Substitutions in a nanobody directed at a bacterial SH3 domain-containing protein

The target was an SH3 domain-containing protein from Pseudomonadota: MKKTILLLALAMGAWSGAGHAQGAPSAGLKVTGHIAGYECMGLRDGFQEATWDQLPRVLAEPRANAPQVGIATISVIVKSPHVARNGYLEVMHLDGRPGWVDQRVLVPWVNRNAPGVRCVPAMMSNGRLGFDYIRPPR

The starting binder was a nanobody, numbered sequentially along its chain: EVQLVESGGGLVQPGRSLTLSCAASGFTFDDAYMGWYRQAPGKQRELVAAIQFGDTLYADSVKGRFTISRDNAKNSIYLQMNSLRPEDTALYYCAALIDTADDTGPYWGQGTQVTVSS

In silico complex, binder last:
């Protein structure tokens, strides 16, 4: 029942994050830097009714029968400029492992509850990847 | 140990509102994919709303009526349910997916019943 969480450290870039994020404070995690070369993307409409088995797959290789190495959720870290192969985009898991997602399920990221907010991929204080949400000035 | 504890369910009349709460413990809350799922009698469990960091996703049937939110300081997510309808009657589950690179599935709470009836 308990999962063993294997932490894959991104030893080379994790501690040289470029700047401070101005997102809402988190009790457990803080943004420690932004990740250059990546952007946030979201899932297209049509996944609002999805169960876990219906969420898009993250594949080890950019081909339809490649092994699944994860599940894409509502925010995805995508390499930028986009690296596209066979209709897939190169992405990164929160644990730093690379992967491929069908480009047809990915759309520009938006916060539907707060449209002025921007998303920037970030390094978090627990050594994992995450997101910084930058609100416009009041 | 991962724990998800739902609260706030009950019996309400159509058109009324409820707020569900889920308190989480035993994992790094702030980067988890968290969501509300529901299961009506004779139906499959379905996503109602999800949140990861500050990004949200809603089922079409609840969009505009329900709002998911999270409070990282309290390790909690909430579901504000407005304009409730009889078809919203279901057992509502809090769920967490902590490692999306692991296909073993999410953690679930025990559920809180919402009944919308006159």
């Amino acid at each position: 029942m308990k999962k063993t969480i294997l932490l894959l450290a991104l030893a080379m870039g994790a501690w040289s994050g470029a700047g401070h994020a101005q997102g809402a404070p988190s009790a457990g995690l803080k943004v420690t830097g932004h990740i250059a070369g990546y952007e946030c993307m979201g899932l297209r409409d049509g996944f609002q009714e999805a169960t876990w088995d219906q969420l898009p797959r993250v594949l080890a290789e950019p081909r339809a029968n490649a092994p699944q190495v994860g599940i894409a959720t509502i925010s995805v870290i995508v390499k930028s400029p986009h690296v596209a192969r066979n209709g897939y985009l190169e992405v990164m898991h929160l644990d730093g492992r690379p992967g491929w997602v069908d480009q047809r399920v990915l759309v520009p990221w938006v916060n539907r509850n707060a449209p002025g907010v921007r998303c920037v991929p970030a390094m978090m204080s627990n050594g994992r990847l995450g997101f910084d949400y930058i609100r416009p000035p009041r | 140990e991962v724990q998800l504890v739902e609260s706030g369910g009950g019996l309400v009349q159509p058109g009324r509102s409820l707020t569900l709460s889920c308190a989480a413990s035993g994992f790094t809350f702030d980067d988890a994919y968290m969501g509300w799922y529901r299961q009506a009698p004779g139906k499959q469990r379905e996503l109602v709303a999800a949140i990861q960091f500050g990004d949200t996703l809603y089922a079409d049937s609840v969009k505009g009526r329900f709002t998911i939110s999270r409070d990282n300081a309290k390790n909690s997510i909430y579901l504000q349910m407005n304009s409730l309808r009889p078809e919203d009657t279901a057992l509502y589950y809090c769920a967490a997916l902590i490692d999306t690179a692991d296909d073993t599935g999410p953690y679930w709470g025990q559920g809180t019943q919402v009944t919308v009836s006159s």

All structures and outcomes were predicted rather than measured, and may not reflect real binding.

In the first round, the binder containing Asp30 to Met and Ala59 to Tyr was predicted to bind more loosely. Asp30, in CDR1, had hydrogen bonded to the backbone of target Leu29, while Ala59, in CDR2, had only grazed target Gln48. The variant could not be placed reliably, and neither substitution could be blamed alone. The starting sequence remained the template, the best design so far.

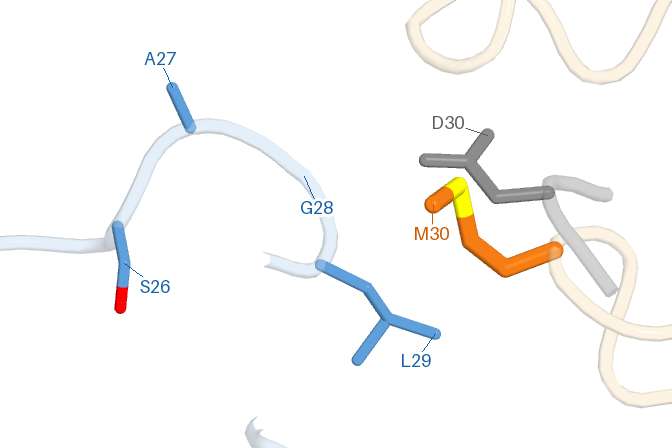
Asp30 to Met near target Gly28 and Leu29, with the old side chain gray, the new one orange and target residues blue. These views use one predicted model apiece and draw its polar contacts as dashes; the discussion ignores those that don't recur across predictions.

After Leu57 to Arg and Thr104 to Val, modelled binding moved upward. In CDR2, Arg57 kept leucine's contact with target Ile74, exchanged Gln48 for Asn111 and hydrogen bonded to the Val110 backbone. The backbones of binder Thr56 and Tyr58 gained bonds to target Asn111 and Asn113, respectively. In CDR3, where threonine had lacked a steady partner, the more hydrophobic valine lay against target Val69, Gly70 and Ile71. Either could have helped, and both entered the template.

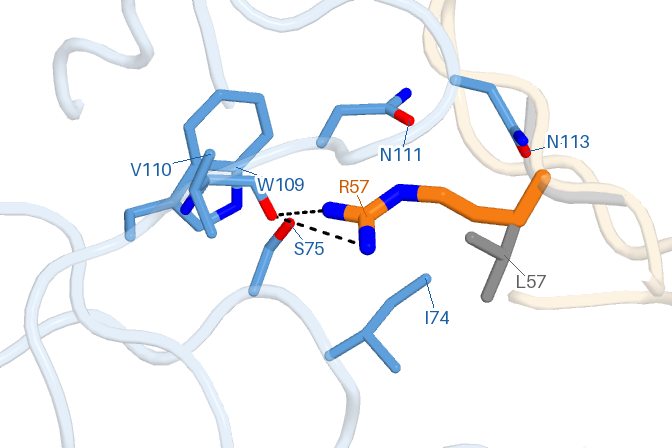
Leu57 to Arg near target Ile74, Val110 and Asn111, with the old binder laid onto the new pose.

The Thr56 to Pro form was expected to grip the target far less tightly and was discarded. No dependable complex emerged, but proline lacks an amide hydrogen and restricts the backbone, so it may have disrupted the CDR2 geometry that allowed bonding to target Asn111.

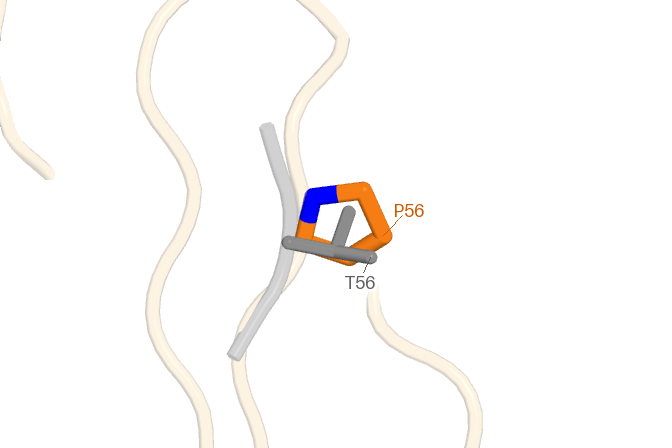
Thr56 to Pro, laid onto the template's pose, with no target residue close enough to draw.

The sequence containing Gln52 to Phe and Leu97 to Glu was predicted to bind far more loosely and was set aside. Gln52 had lightly touched target Thr73, Leu94, Phe131 and Tyr133, and Leu97 had rested on target Trp52 and Ile71. Added bulk in CDR2 or a CDR3 charge against nonpolar side chains could have been responsible, although the variant's placement was uncertain.

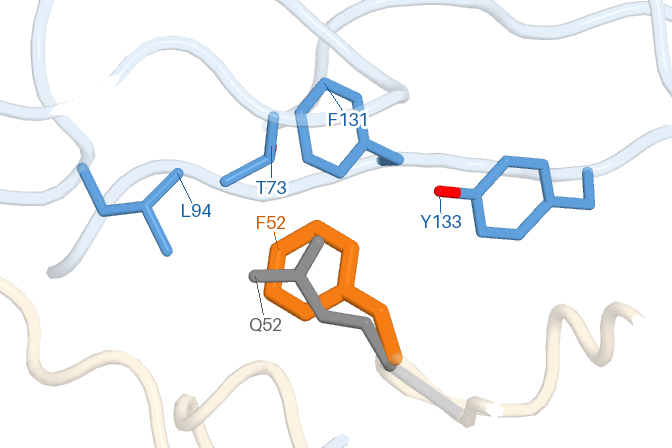
Gln52 to Phe, laid onto the template's pose, near target Thr73, Leu94, Phe131 and Tyr133.

With Arg57 to Met, computed binding fell below that of the template, which was kept. Methionine touched target Gln48 and Ile74, but its side chain could not donate arginine's hydrogen bond to Val110. The binder shifted, and its Asp55 and Thr56 lost their bonds to target Asn111. New bonds to target Thr73 and Ser75 apparently did not compensate.

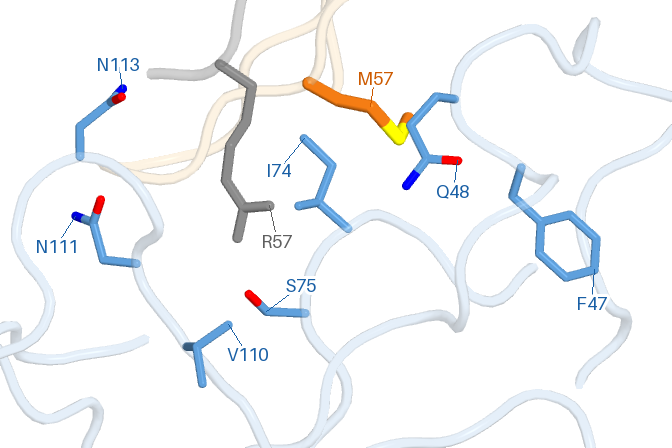
Arg57 to Met near target Gln48, Ile74, Val110 and Asn111.

The form carrying Ala96 to Phe and Ala101 to Asp, both in CDR3, gripped far less tightly in the model and was dropped. Ala96 had brushed target Trp52, and Ala101 had lain against target Arg97. An aspartate might have paired with that arginine, while phenylalanine might have crowded the loop, but no reliable structure was available to explain the loss.

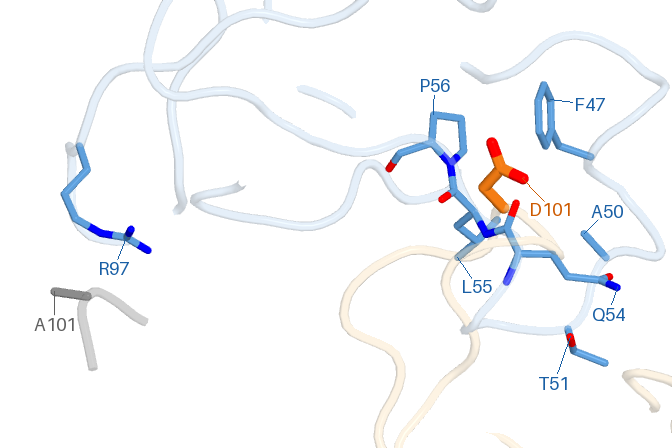
Ala101 to Asp, laid onto the template's pose, near target Phe47, Leu55 and Arg97.

The sequence containing Phe53 to His was predicted to bind far more loosely, so phenylalanine stayed. Its ring had projected from CDR2 into a largely hydrophobic patch of target Leu29, Leu94, Met124, Gly130, Phe131 and Tyr133. The variant had no well-defined placement, and the smaller, more polar histidine probably suited this patch poorly.

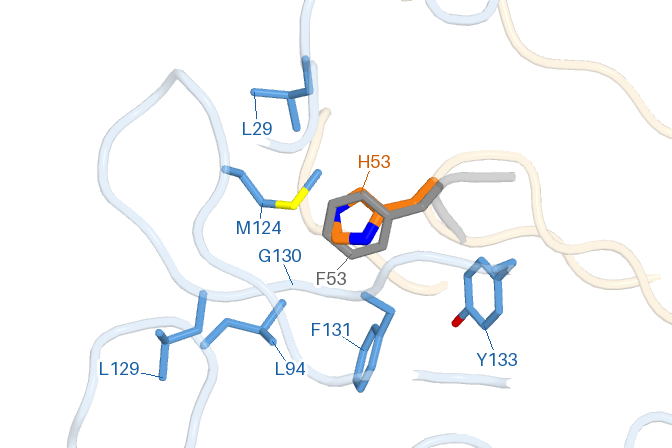
Phe53 to His, laid onto the template's pose, among target Leu29, Leu94, Met124 and Phe131.

After Thr100 to Ile, predicted binding dropped sharply, and the template was unchanged. This CDR3 threonine had made only glancing contact with target Asp95 and Arg97, and the variant could not be positioned with confidence. A polar residue may suit those charged neighbours better, but such slight contacts did not explain so large a loss.

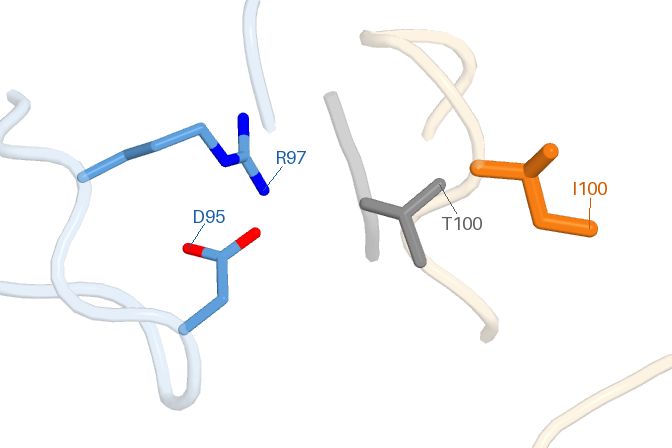
Thr100 to Ile, laid onto the template's pose, near target Asp95 and Arg97.

The Arg57 to Phe form was expected to grip far less tightly and was rejected. The ring lay against target Gln48 and Glu49 instead of Ile74, Val110 and Asn111. Binder Thr56 and Tyr58 also lost their backbone bonds to the target, suggesting that arginine helped hold this whole stretch in place.

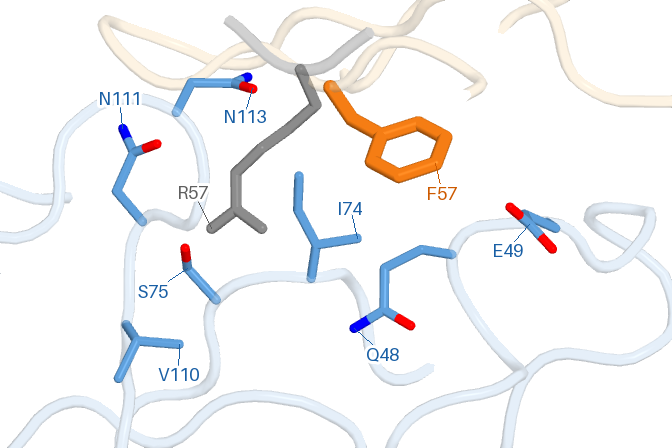
Arg57 to Phe near target Gln48, Glu49, Ile74 and Asn111.

The sequence containing Asp30 to Leu and Arg57 to Leu bound more loosely in the prediction and was not kept. Leu30 touched target Leu29 as aspartate had, whereas Leu57 reached only target Gln48. Bonds to target Asn111 again disappeared, as did one from binder Tyr37 to target Trp52. This pointed to position 57, without excluding a cost at position 30.

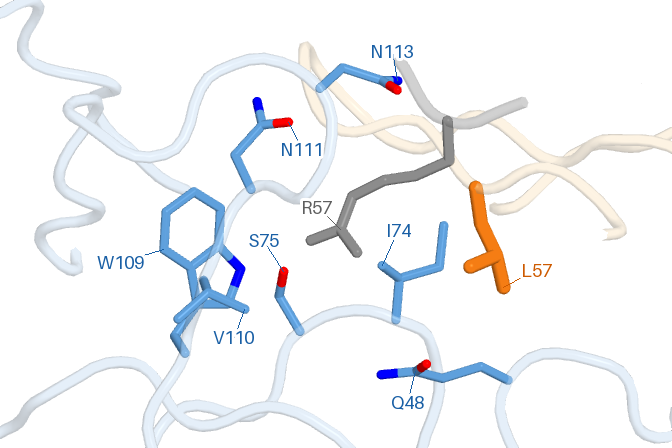
Arg57 to Leu near target Gln48, Ile74 and Asn111.

Following Val104 to Ile and Pro106 to Thr, modelled binding rose, and both CDR3 substitutions joined the template. The partners stayed the same: target Val69, Gly70 and Ile71 for residue 104, and target Trp52 for residue 106. Isoleucine may have filled the space better, or threonine relaxed the loop, but the contacts did not reveal the cause.

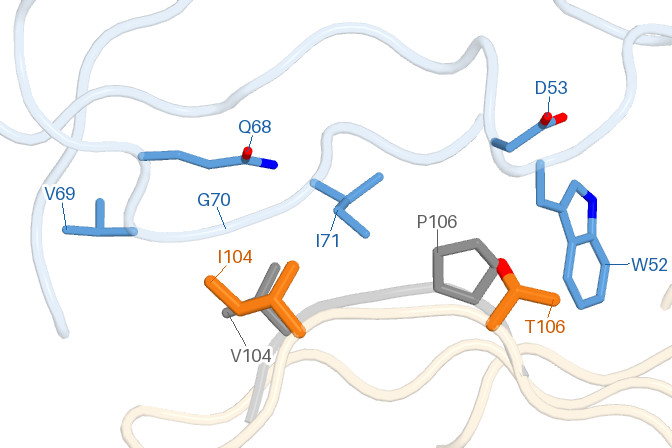
Val104 to Ile and Pro106 to Thr near target Trp52, Val69, Gly70 and Ile71.

The Phe53 to Trp form was predicted to grip far less tightly and was discarded. Tryptophan still met target Leu29, Met124 and Phe131 and reached Tyr133, but lost Leu94 and Gly130. The binder moved, giving up hydrogen bonds to target Ala50 and Asn111. Together with the histidine result, this suggested a site sensitive to both size and polarity.

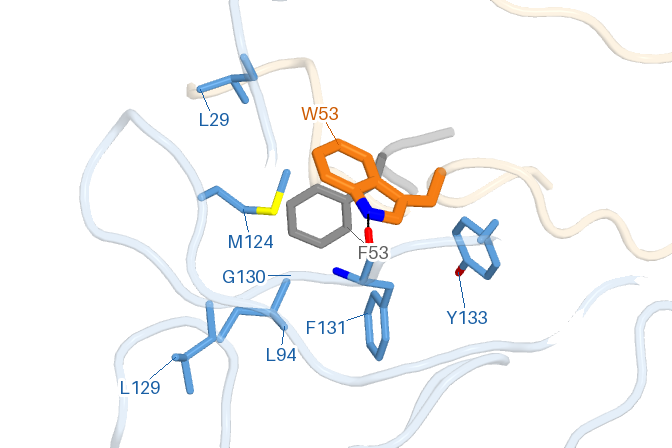
Phe53 to Trp among target Leu29, Leu94, Met124, Phe131 and Tyr133.

The sequence containing Tyr33 to Leu and Asp55 to Arg was computed to bind more loosely, leaving the template as it was. In CDR1, Leu33 kept target Trp52 but lost Thr73 and Ile74. In CDR2, Arg55 traded aspartate's bond to target Asn111 for one to Ser75 and added contacts with Ile74 and Trp109. The binder shifted, and its Thr56 and Arg57 lost their bonds to target Asn111 and Val110.

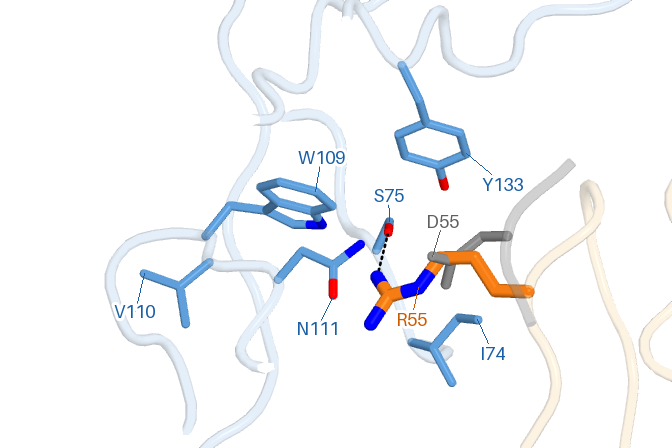
Asp55 to Arg near target Ile74, Ser75, Trp109 and Asn111.

After Asp30 to Thr and Gly54 to Ala, predicted binding moved neither clearly up nor down, and the template was retained. Residue 30 still touched target Leu29, and residue 54 still skimmed target Tyr133. Binder Gln52 regained a hydrogen bond to target Thr73, to no evident benefit.

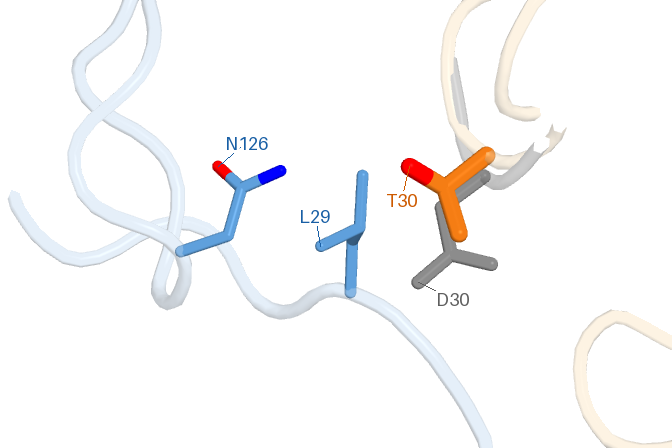
Asp30 to Thr near target Leu29 and Asn126.

The Arg57 to Gln form was expected to grip less tightly, so arginine stayed. Glutamine bonded to the backbone of target Gln48 but gave up Ile74, Val110 and Asn111, and its CDR2 neighbours lost their bonds to target Asn111 and Asn113. Polarity without arginine's length and charge seemed insufficient.

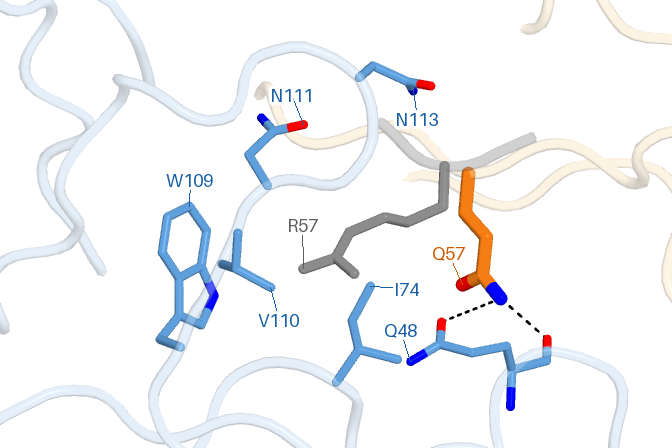
Arg57 to Gln near target Gln48, Val110, Asn111 and Asn113.

The sequence containing Tyr33 to Leu alone was predicted to bind more tightly and became the template. Leucine kept target Trp52 and Thr73 and exchanged Ile74 for Phe47. Binder Leu47 and Ala50 also gained contact with target Phe47, perhaps because the smaller side chain made room for a hydrophobic cluster. This implicated Asp55 to Arg in the earlier paired loss.

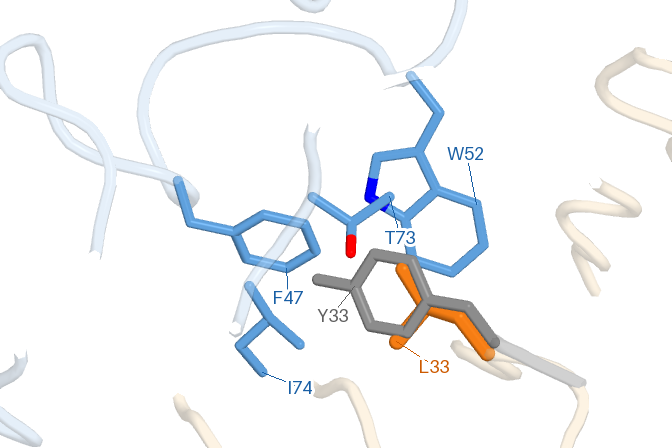
Tyr33 to Leu near target Phe47, Trp52, Thr73 and Ile74.

The best design, predicted to bind far better than the start, carried Tyr33 to Leu, Leu57 to Arg, Thr104 to Ile and Pro106 to Thr: EVQLVESGGGLVQPGRSLTLSCAASGFTFDDALMGWYRQAPGKQRELVAAIQFGDTRYADSVKGRFTISRDNAKNSIYLQMNSLRPEDTALYYCAALIDTADDIGTYWGQGTQVTVSS

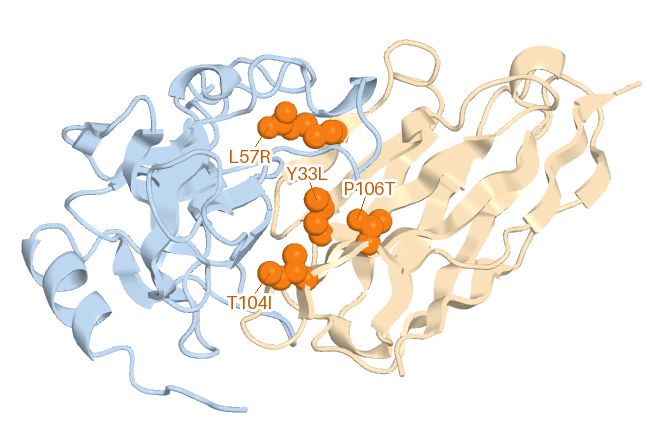
The final complex, with the target pale blue, the binder pale orange and side chains differing from the start as orange spheres.

Overall, the predictions favored closely fitted hydrophobic side chains on the binder: phenylalanine at 53 against target Leu29, Leu94 and Phe131, and leucine at 33 beside target Phe47 and Trp52, with binder Tyr37 and Leu97 also covering that tryptophan. Isoleucine at 104, along target Val69 to Ile71, was favored jointly with threonine at 106. The main polar preference was arginine at 57, which appeared to support CDR2 hydrogen bonds to target Val110, Asn111 and Asn113. Binder Asp31 and Asp99 formed salt bridges with target Arg128 and Arg97, respectively, but were never varied.

The predictions disfavored every replacement tried for binder Phe53 or Arg57, proline at 56, isoleucine at 100 and probably arginine at 55. Phenylalanine at 52 with glutamate at 97, phenylalanine at 96 with aspartate at 101, and methionine at 30 with tyrosine at 59 were disfavored as pairs.